Binder design against a bacterial SpoIIAA-like protein

The target is a SpoIIAA-like protein, with this sequence: MLKHTLISPEGILILEPSAPLEAADFKAVAKDIDPYLADHDALSGVLVLAQAFPGWLNLEAAISHLQLIERYHQKIKKLAVVSDNGLLAELPTFAGHLLHPEVKHFSEDAYEDALSWLREAVTAGR

The starting minibinder is: SDEALRRFVKFWADLLRDFLRPSPNVEAELERVRDIFEGLDSDFARRLVEFLDEYLREVRRAQ

The two are predicted to dock like this:
């Protein structure tokens, strides 16, 4: 289960995993962000808010997750990982060298700081 | 960089191992992932396939 919220027109996508991820979760995200990307060049930011990685329901879900990253990472300016989980906190130490967005980790109590950081990439009509 | 790639792939491999449960065909499942991404024309997919090849080779060597 993945709750996603697109803050339009800013282009900030908030992702809140709560149960094992399914392929349908990623298809739903793509369905909501594709219209935005048709009208804009990029998402300003993605914020992942997670206490832990909830896992994938099956291999199809894991594949769909990697396909989502492959398809969209070039179209994201910033990625904030908001978590106290050690596994998730490690992502920024290598992800910024591999993926297109600038990647930064925030503790769970720094949610508003993460939003402020993402908003630095927001540009009107872009 | 080679080090960032190794860390990324180790991260994903650990997640796959922990959340797909041990099965008799873990190698076959990772081969399926590898084959799907081999068909994609992107820098990300090419790098992912390189690691999966390296990882699978190491897993097979340990058997």
């Amino acid at each position: 289960m993945l709750k996603h919220t697109l803050i339009s027109p800013e282009g900030i996508l908030i992702l809140e995993p709560s149960a094992p991820l399914e392929a349908a979760d990623f298809k739903a995200v793509a369905k909501d962000i594709d219209p935005y990307l048709a009208d804009h060049d990029a998402l300003s930011g993605v914020l992942v808010l997670a206490q832990a990685f909830p896992g994938w329901l099956n291999l199809e879900a894991a594949i769909s997750h990697l396909q989502l990253i492959e398809r969209y990472h070039q179209k994201i300016k910033k990625l904030a990982v908001v978590s106290d989980n050690g596994l998730l906190a490690e992502l920024p130490t290598f992800a910024g060298h591999l993926l297109h967005p600038e990647v930064k980790h925030f503790s769970e109590d720094a949610y508003e700081d993460a939003l402020s950081w993402l908003r630095e990439a927001v540009t009107a009509g872009r | 960089s080679d080090e960032a790639l190794r860390r990324f792939v180790k991260f994903w491999a650990d997640l796959l191992r922990d959340f797909l449960r041990p099965s008799p065909n873990v190698e076959a499942e990772l081969e399926r992932v590898r084959d799907i991404f081999e068909g994609l024309d992107s820098d990300f997919a090419r790098r992912l396939v390189e690691f999966l090849d390296e990882y699978l080779r190491e897993v097979r060597r340990a058997q």

All structures and binding effects here are computed estimates that experiments would have to confirm.

Step 1. Re: L to E at position 20 and F to T at position 44, the binder is predicted to bind more loosely than the starting design, our initial baseline. Binder L20, in helix 1, originally rests on the target's N58 and L59, while binder F44, in helix 3, covers the target's I69, E70 and L99. The variant cannot be placed reliably on the target. Making both side chains polar probably costs hydrophobic packing, and the pair is dropped.

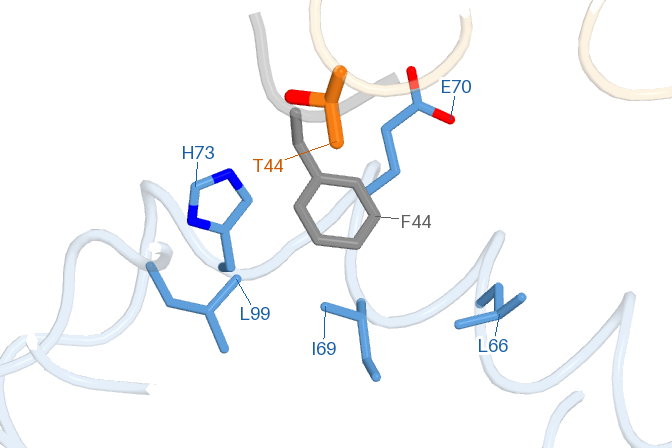
F to T at position 44 near the target's I69, E70 and L99, with the old side chain gray, the new one orange and target residues blue. In every panel, a dashed line is a polar contact in that particular model; the text goes by what most predictions agree on, which may be fewer bonds.

Step 2. When L to R at position 5 and F to I at position 37 are introduced, the predicted complex is weaker. In the baseline, L5 in helix 1 meets the target's L98, and F37 in helix 2 lies on the target's L66 and Q67. Again there is no trustworthy pose. Isoleucine may lack the ring's reach, or arginine may suit a leucine neighbor poorly. Neither is kept.

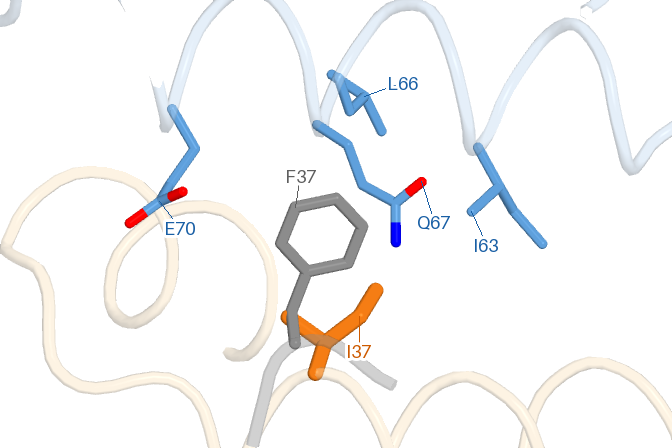
F to I at position 37, overlaid on the earlier pose, by the target's L66 and Q67.

Step 3. The form with F to K at position 37 and A to E at position 45 is expected to grip the target less tightly, and its placement is uncertain. Lysine puts a charge where a ring covered the target's L66. A45, in helix 3, only grazes the target's E70, but a glutamate there could repel it. The baseline stands.

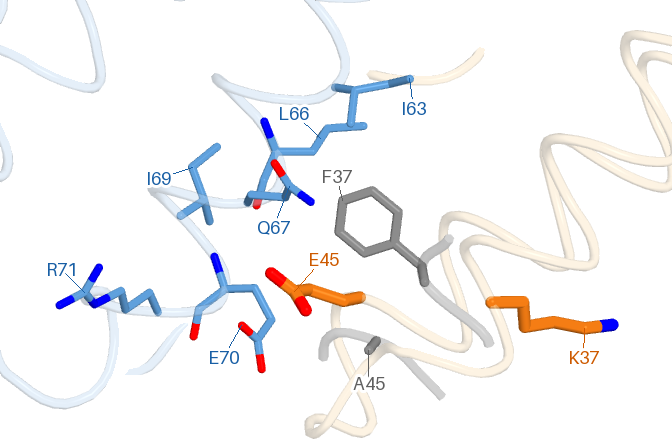
F to K at position 37 and A to E at position 45, overlaid on the earlier pose, near the target's L66, Q67 and E70.

Step 4. Under A to G at position 4 and L to S at position 40, predicted binding is better. In helix 1, glycine gives up most of alanine's contact with the target's F94 and H97. In the loop after helix 2, serine hydrogen-bonds to the target's E70, where leucine merely leaned on it. Binder F19 and R32 also pick up the target's L87 and L59, respectively, while binder R7 loses its hydrogen bond to the target's T93. A small residue may fit beside the glutamate more comfortably, though neither replacement is tested alone. Both enter the baseline.

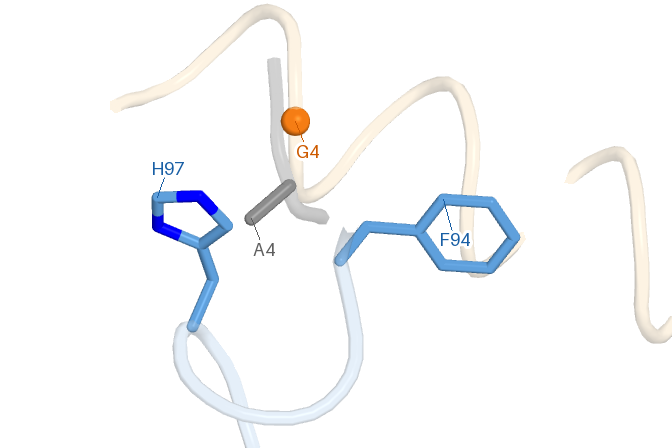
A to G at position 4, beside the target's F94 and H97.

Step 5. Re: W to L at position 12 and V to A at position 33, the model predicts looser binding. W12, in the middle of helix 1, sits against the target's W56 and L66, whereas leucine makes no lasting contact. In helix 2, alanine still reaches the target's I63, as valine does. That points to the missing tryptophan ring as the likelier cause. The baseline is unchanged.

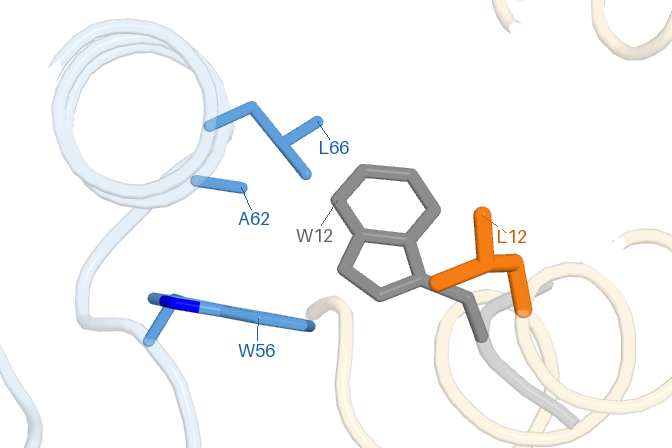
W to L at position 12, with the target's W56, A62 and L66.

Step 6. When G to A at position 4 and F to L at position 8 are introduced, the modelled complex is about as tight as before. Alanine restores packing on the target's H97, and leucine meets the target's F94 and L98 just as phenylalanine does, although binder W12 loses the target's W56. Position 8, in helix 1, seems able to manage with a nonaromatic hydrophobic residue. The baseline keeps G4 and F8.

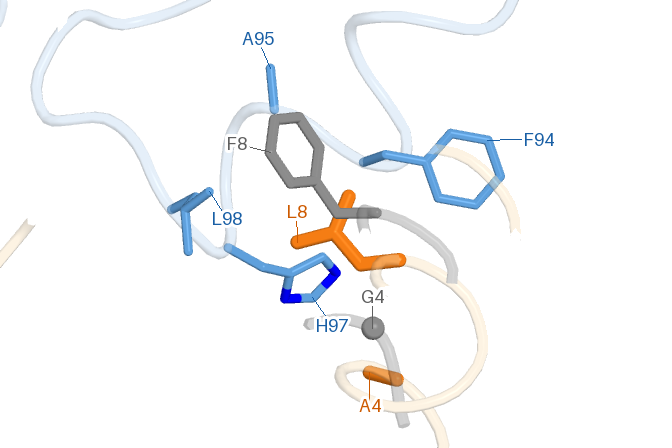
F to L at position 8 and G to A at position 4, near the target's F94, H97 and L98.

Step 7. The form with S to K at position 40 and L to M at position 48 is predicted to grip less tightly. You might expect lysine to pair with the target's E70, but it only brushes that residue and Q67, and serine's hydrogen bond is gone. Methionine in helix 3 stays as marginal to the target's L66 as leucine is, and binder F19 loses the target's L87. A long side chain may be a poor fit at position 40. Both replacements are discarded.

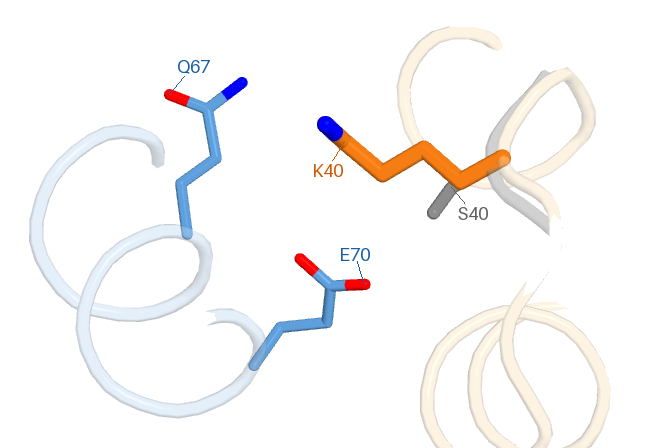
S to K at position 40, next to the target's Q67 and E70.

Step 8. Under G to R at position 4, R to Y at position 32 and F to M at position 44, computed binding is much worse. Arginine adds a hydrogen bond to the target's H97, and tyrosine in helix 2 extends its position's contact from the target's L59 to I63. Methionine, however, keeps only the target's I69 and E70, dropping L98 and L99. Losing the broad ring at position 44 may outweigh the additions, though any of the replacements could contribute. None is retained.

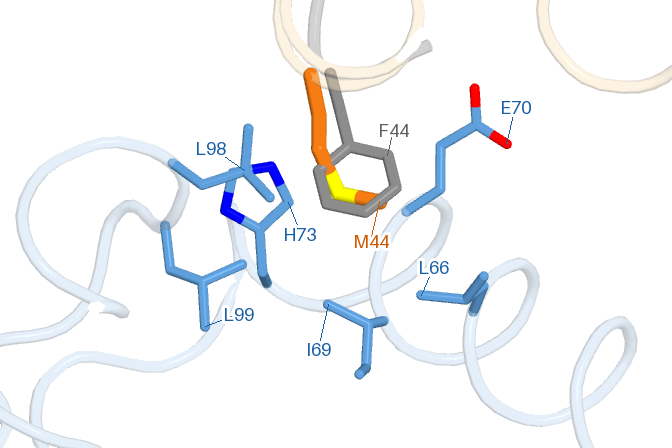
F to M at position 44, among the target's I69, E70, L98 and L99.

Step 9. Re: R to K at position 47 and L to W at position 48, the prediction is looser binding. From helix 3, R47 hydrogen-bonds to the backbone of the target's H97 and rests on its L98, and lysine sustains neither contact. Tryptophan does reach the target's L66 more fully than leucine, but its bulk may be awkward between the helices. The cause is unresolved, and the baseline stays.

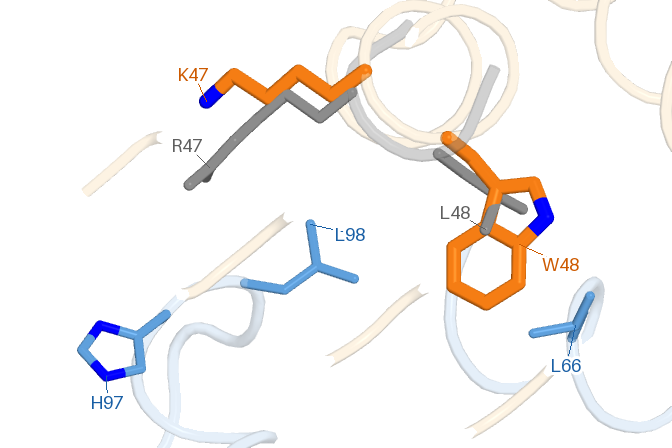
L to W at position 48 and R to K at position 47, with the target's L66, H97 and L98.

Step 10. When L to I at position 15 and R to L at position 47 are introduced, the predicted complex is far tighter. Isoleucine in helix 1 meets the same target residues as leucine: F53, W56 and L87. L47 has no persistent target contact, so arginine's hydrogen bond is evidently dispensable. Elsewhere, binder F8 trades the target's L98 for I69 and H73, binder L5 gains the target's L99, and binder F11 leaves the target's L87 and F94. Helix 1 may be settling differently, but the replaced residues' own contacts don't explain the gain. This becomes the baseline.

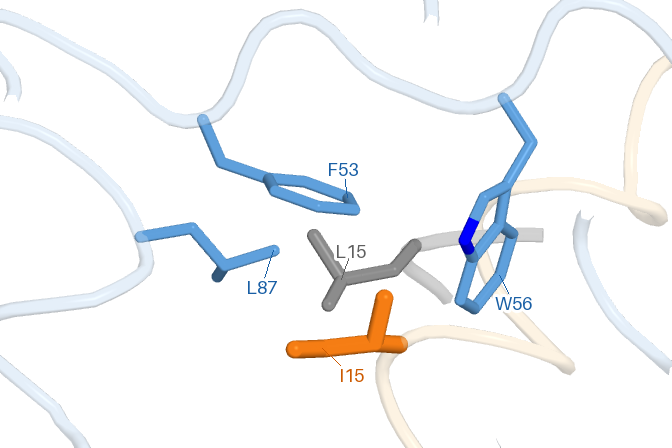
L to I at position 15, against the target's F53, W56 and L87.

Step 11. The form with L to N at position 16 and F to L at position 19 is expected to grip far less tightly. In the baseline, both helix 1 residues lie against the target's W56, and F19 also meets the target's N58. Neither new side chain holds a contact, and binder L5 and F8 lose their recent gains. The target's tryptophan probably needs large nonpolar partners, with asparagine too polar and leucine at 19 too short. The pair is dropped.

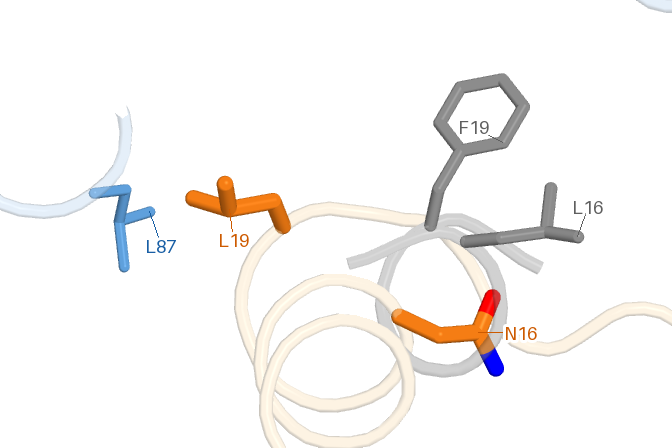
F to L at position 19 and L to N at position 16, with the old binder overlaid on the new pose and the target's L87 drawn.

Step 12. Under I to L at position 15, V to A at position 33 and S to A at position 40, predicted binding is better. L15 keeps the target's F53, W56 and L87. A33 holds the target's I63 but releases L59, and A40 only skims the target's E70, without serine's hydrogen bond. Meanwhile binder W12 gains the target's L91 and binder L16 gains its L66, while binder F8 and F37 lose the target's P101 and E70, respectively. Smaller side chains may let the hydrophobic face seat more closely, and at position 40 size seems to matter more than hydrogen bonding. All three join the baseline, with the credit undivided.

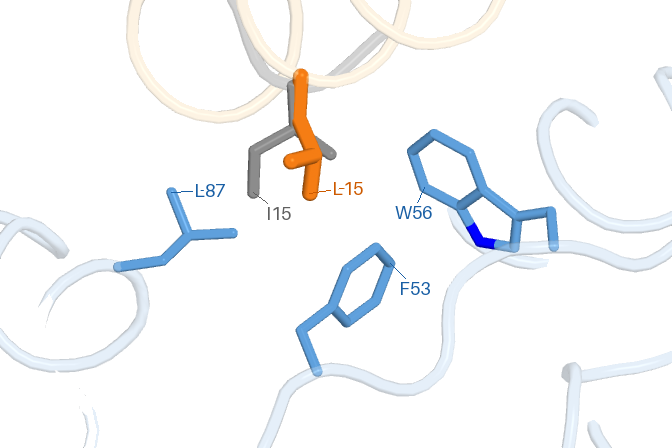
I to L at position 15, with the target's F53, W56 and L87.

Step 13. Re: L to M at position 5, R to E at position 7 and F to N at position 37, the model expects looser binding. Methionine turns leucine's glancing contacts into packing on the target's E70 and L99, and position 7 moves from the target's P92 to L98. Asparagine loses the target's L66 and hardly reaches Q67. The binder shifts, taking its F8 off the target's L91 and F94. As in steps 2 and 3, removing the F37 ring is a plausible cause, never isolated. The baseline holds.

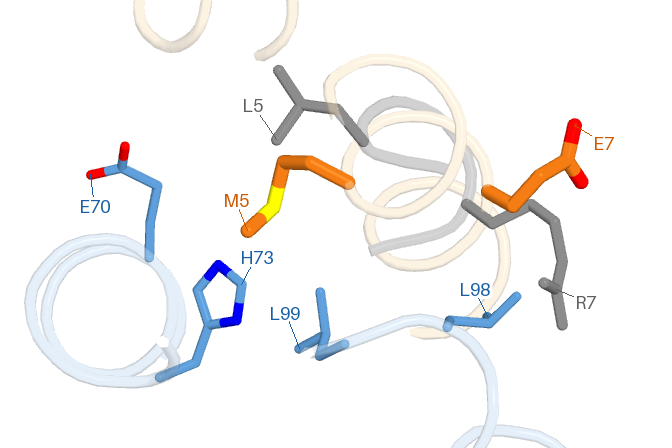
L to M at position 5 and R to E at position 7, with the old binder overlaid on the new pose, near the target's E70, L98 and L99.

Step 14. When W to Q at position 12, E to D at position 29 and I to V at position 36 are introduced, the computed complex is weaker. W12 spans the target's H65, L66, I69 and L91, while glutamine reaches only L66. In helix 2, aspartate keeps the target's L59, and valine keeps its I63 and adds Q67. A new backbone hydrogen bond joins binder S1 to the target's H97, but this apparently cannot make up for the lost ring. Nothing carries forward.

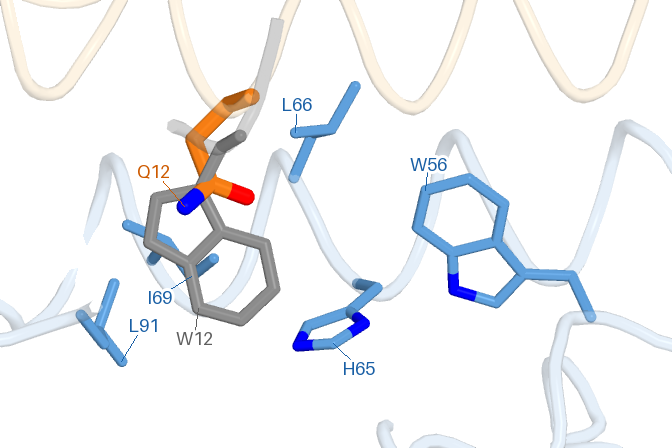
W to Q at position 12, among the target's H65, L66, I69 and L91.

Step 15. The form with L to K at position 20 and E to K at position 29 is predicted to grip much less tightly. K20 leaves the target's L59 for F53, while K29 still touches L59. Binder F8 also loses the target's L91 and F94. Together with step 1, this suggests that position 20 should stay nonpolar, although the charge reversal at 29 may also hurt. The baseline is kept.

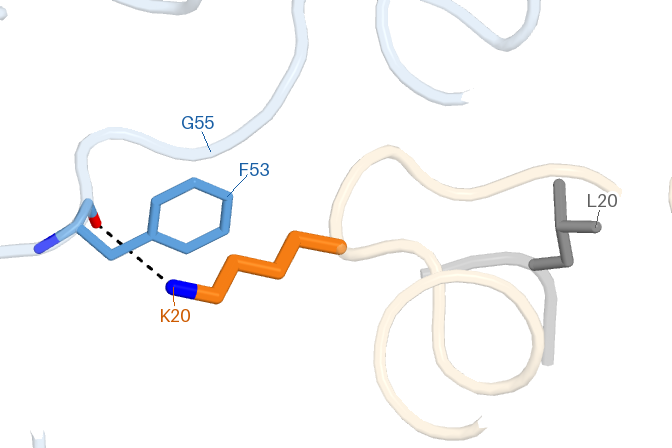
L to K at position 20, with the old binder overlaid on the new pose, near the target's F53 and G55.

Step 16. Under R to Q at position 7, F to E at position 44 and L to A at position 48, modelled binding is far worse. F44 covers the target's I69, E70 and H73. Glutamate hydrogen-bonds to H73 but abandons I69 and brings its negative charge close to E70, which probably repels it. Glutamine swaps the target's P92 for F94, and position 48 remains at the fringe of the target's L66. The whole binder shifts, and these replacements are dropped.

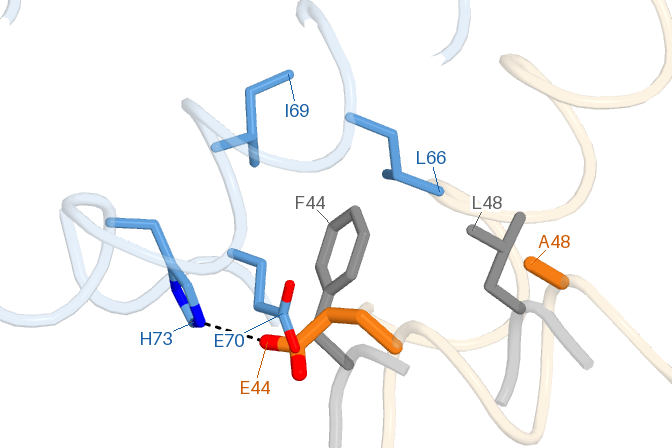
F to E at position 44 and L to A at position 48, near the target's L66, I69, E70 and H73.

The best design overall is the one from step 12: SDEGLRRFVKFWADLLRDFLRPSPNVEAELERARDIFEGADSDFARLLVEFLDEYLREVRRAQ

It differs from the start by G4, A33, A40 and L47, and is predicted to bind far better, with a confidently modelled interface.

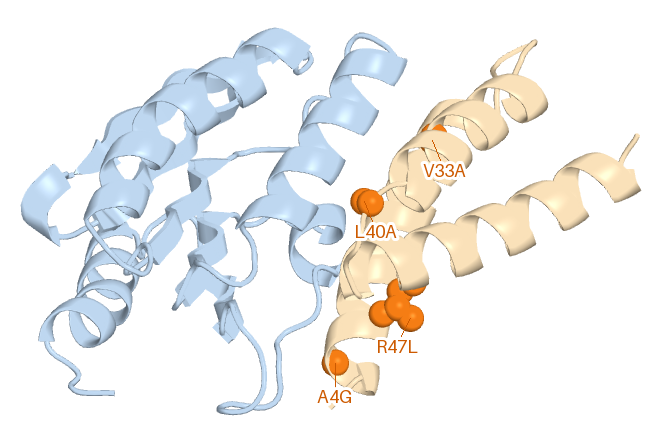
The final complex, with the target pale blue, the binder pale orange and side chains that differ from the start as orange spheres.

So what does this target want? The predictions favor a broad hydrophobic face on binder helix 1. F8 and F11 cover the target's L91 region, with leucine apparently tolerable at 8, and W12 bridges the target's H65, L66, I69 and L91. Binder L15, L16 and F19 surround the target's W56, and L20 covers its L59. From the other helices, binder A33 and I36 meet the target's I63, F37 meets L66 and Q67, and F44 meets I69, E70 and H73. Polar support comes from binder S42, hydrogen-bonded to the target's E70, and binder R32, in a salt bridge with the target's E60.

Since replacements always come in groups, single-position advice is inference. The predictions favor keeping the rings at binder positions 12, 19, 37 and 44, nonpolar side chains at 16 and 20, leucine or isoleucine at 15, a small residue at 40 and leucine at 47. They argue against charges on the hydrophobic face, an acid beside the target's E70, and giving up aromatic packing for an extra hydrogen bond.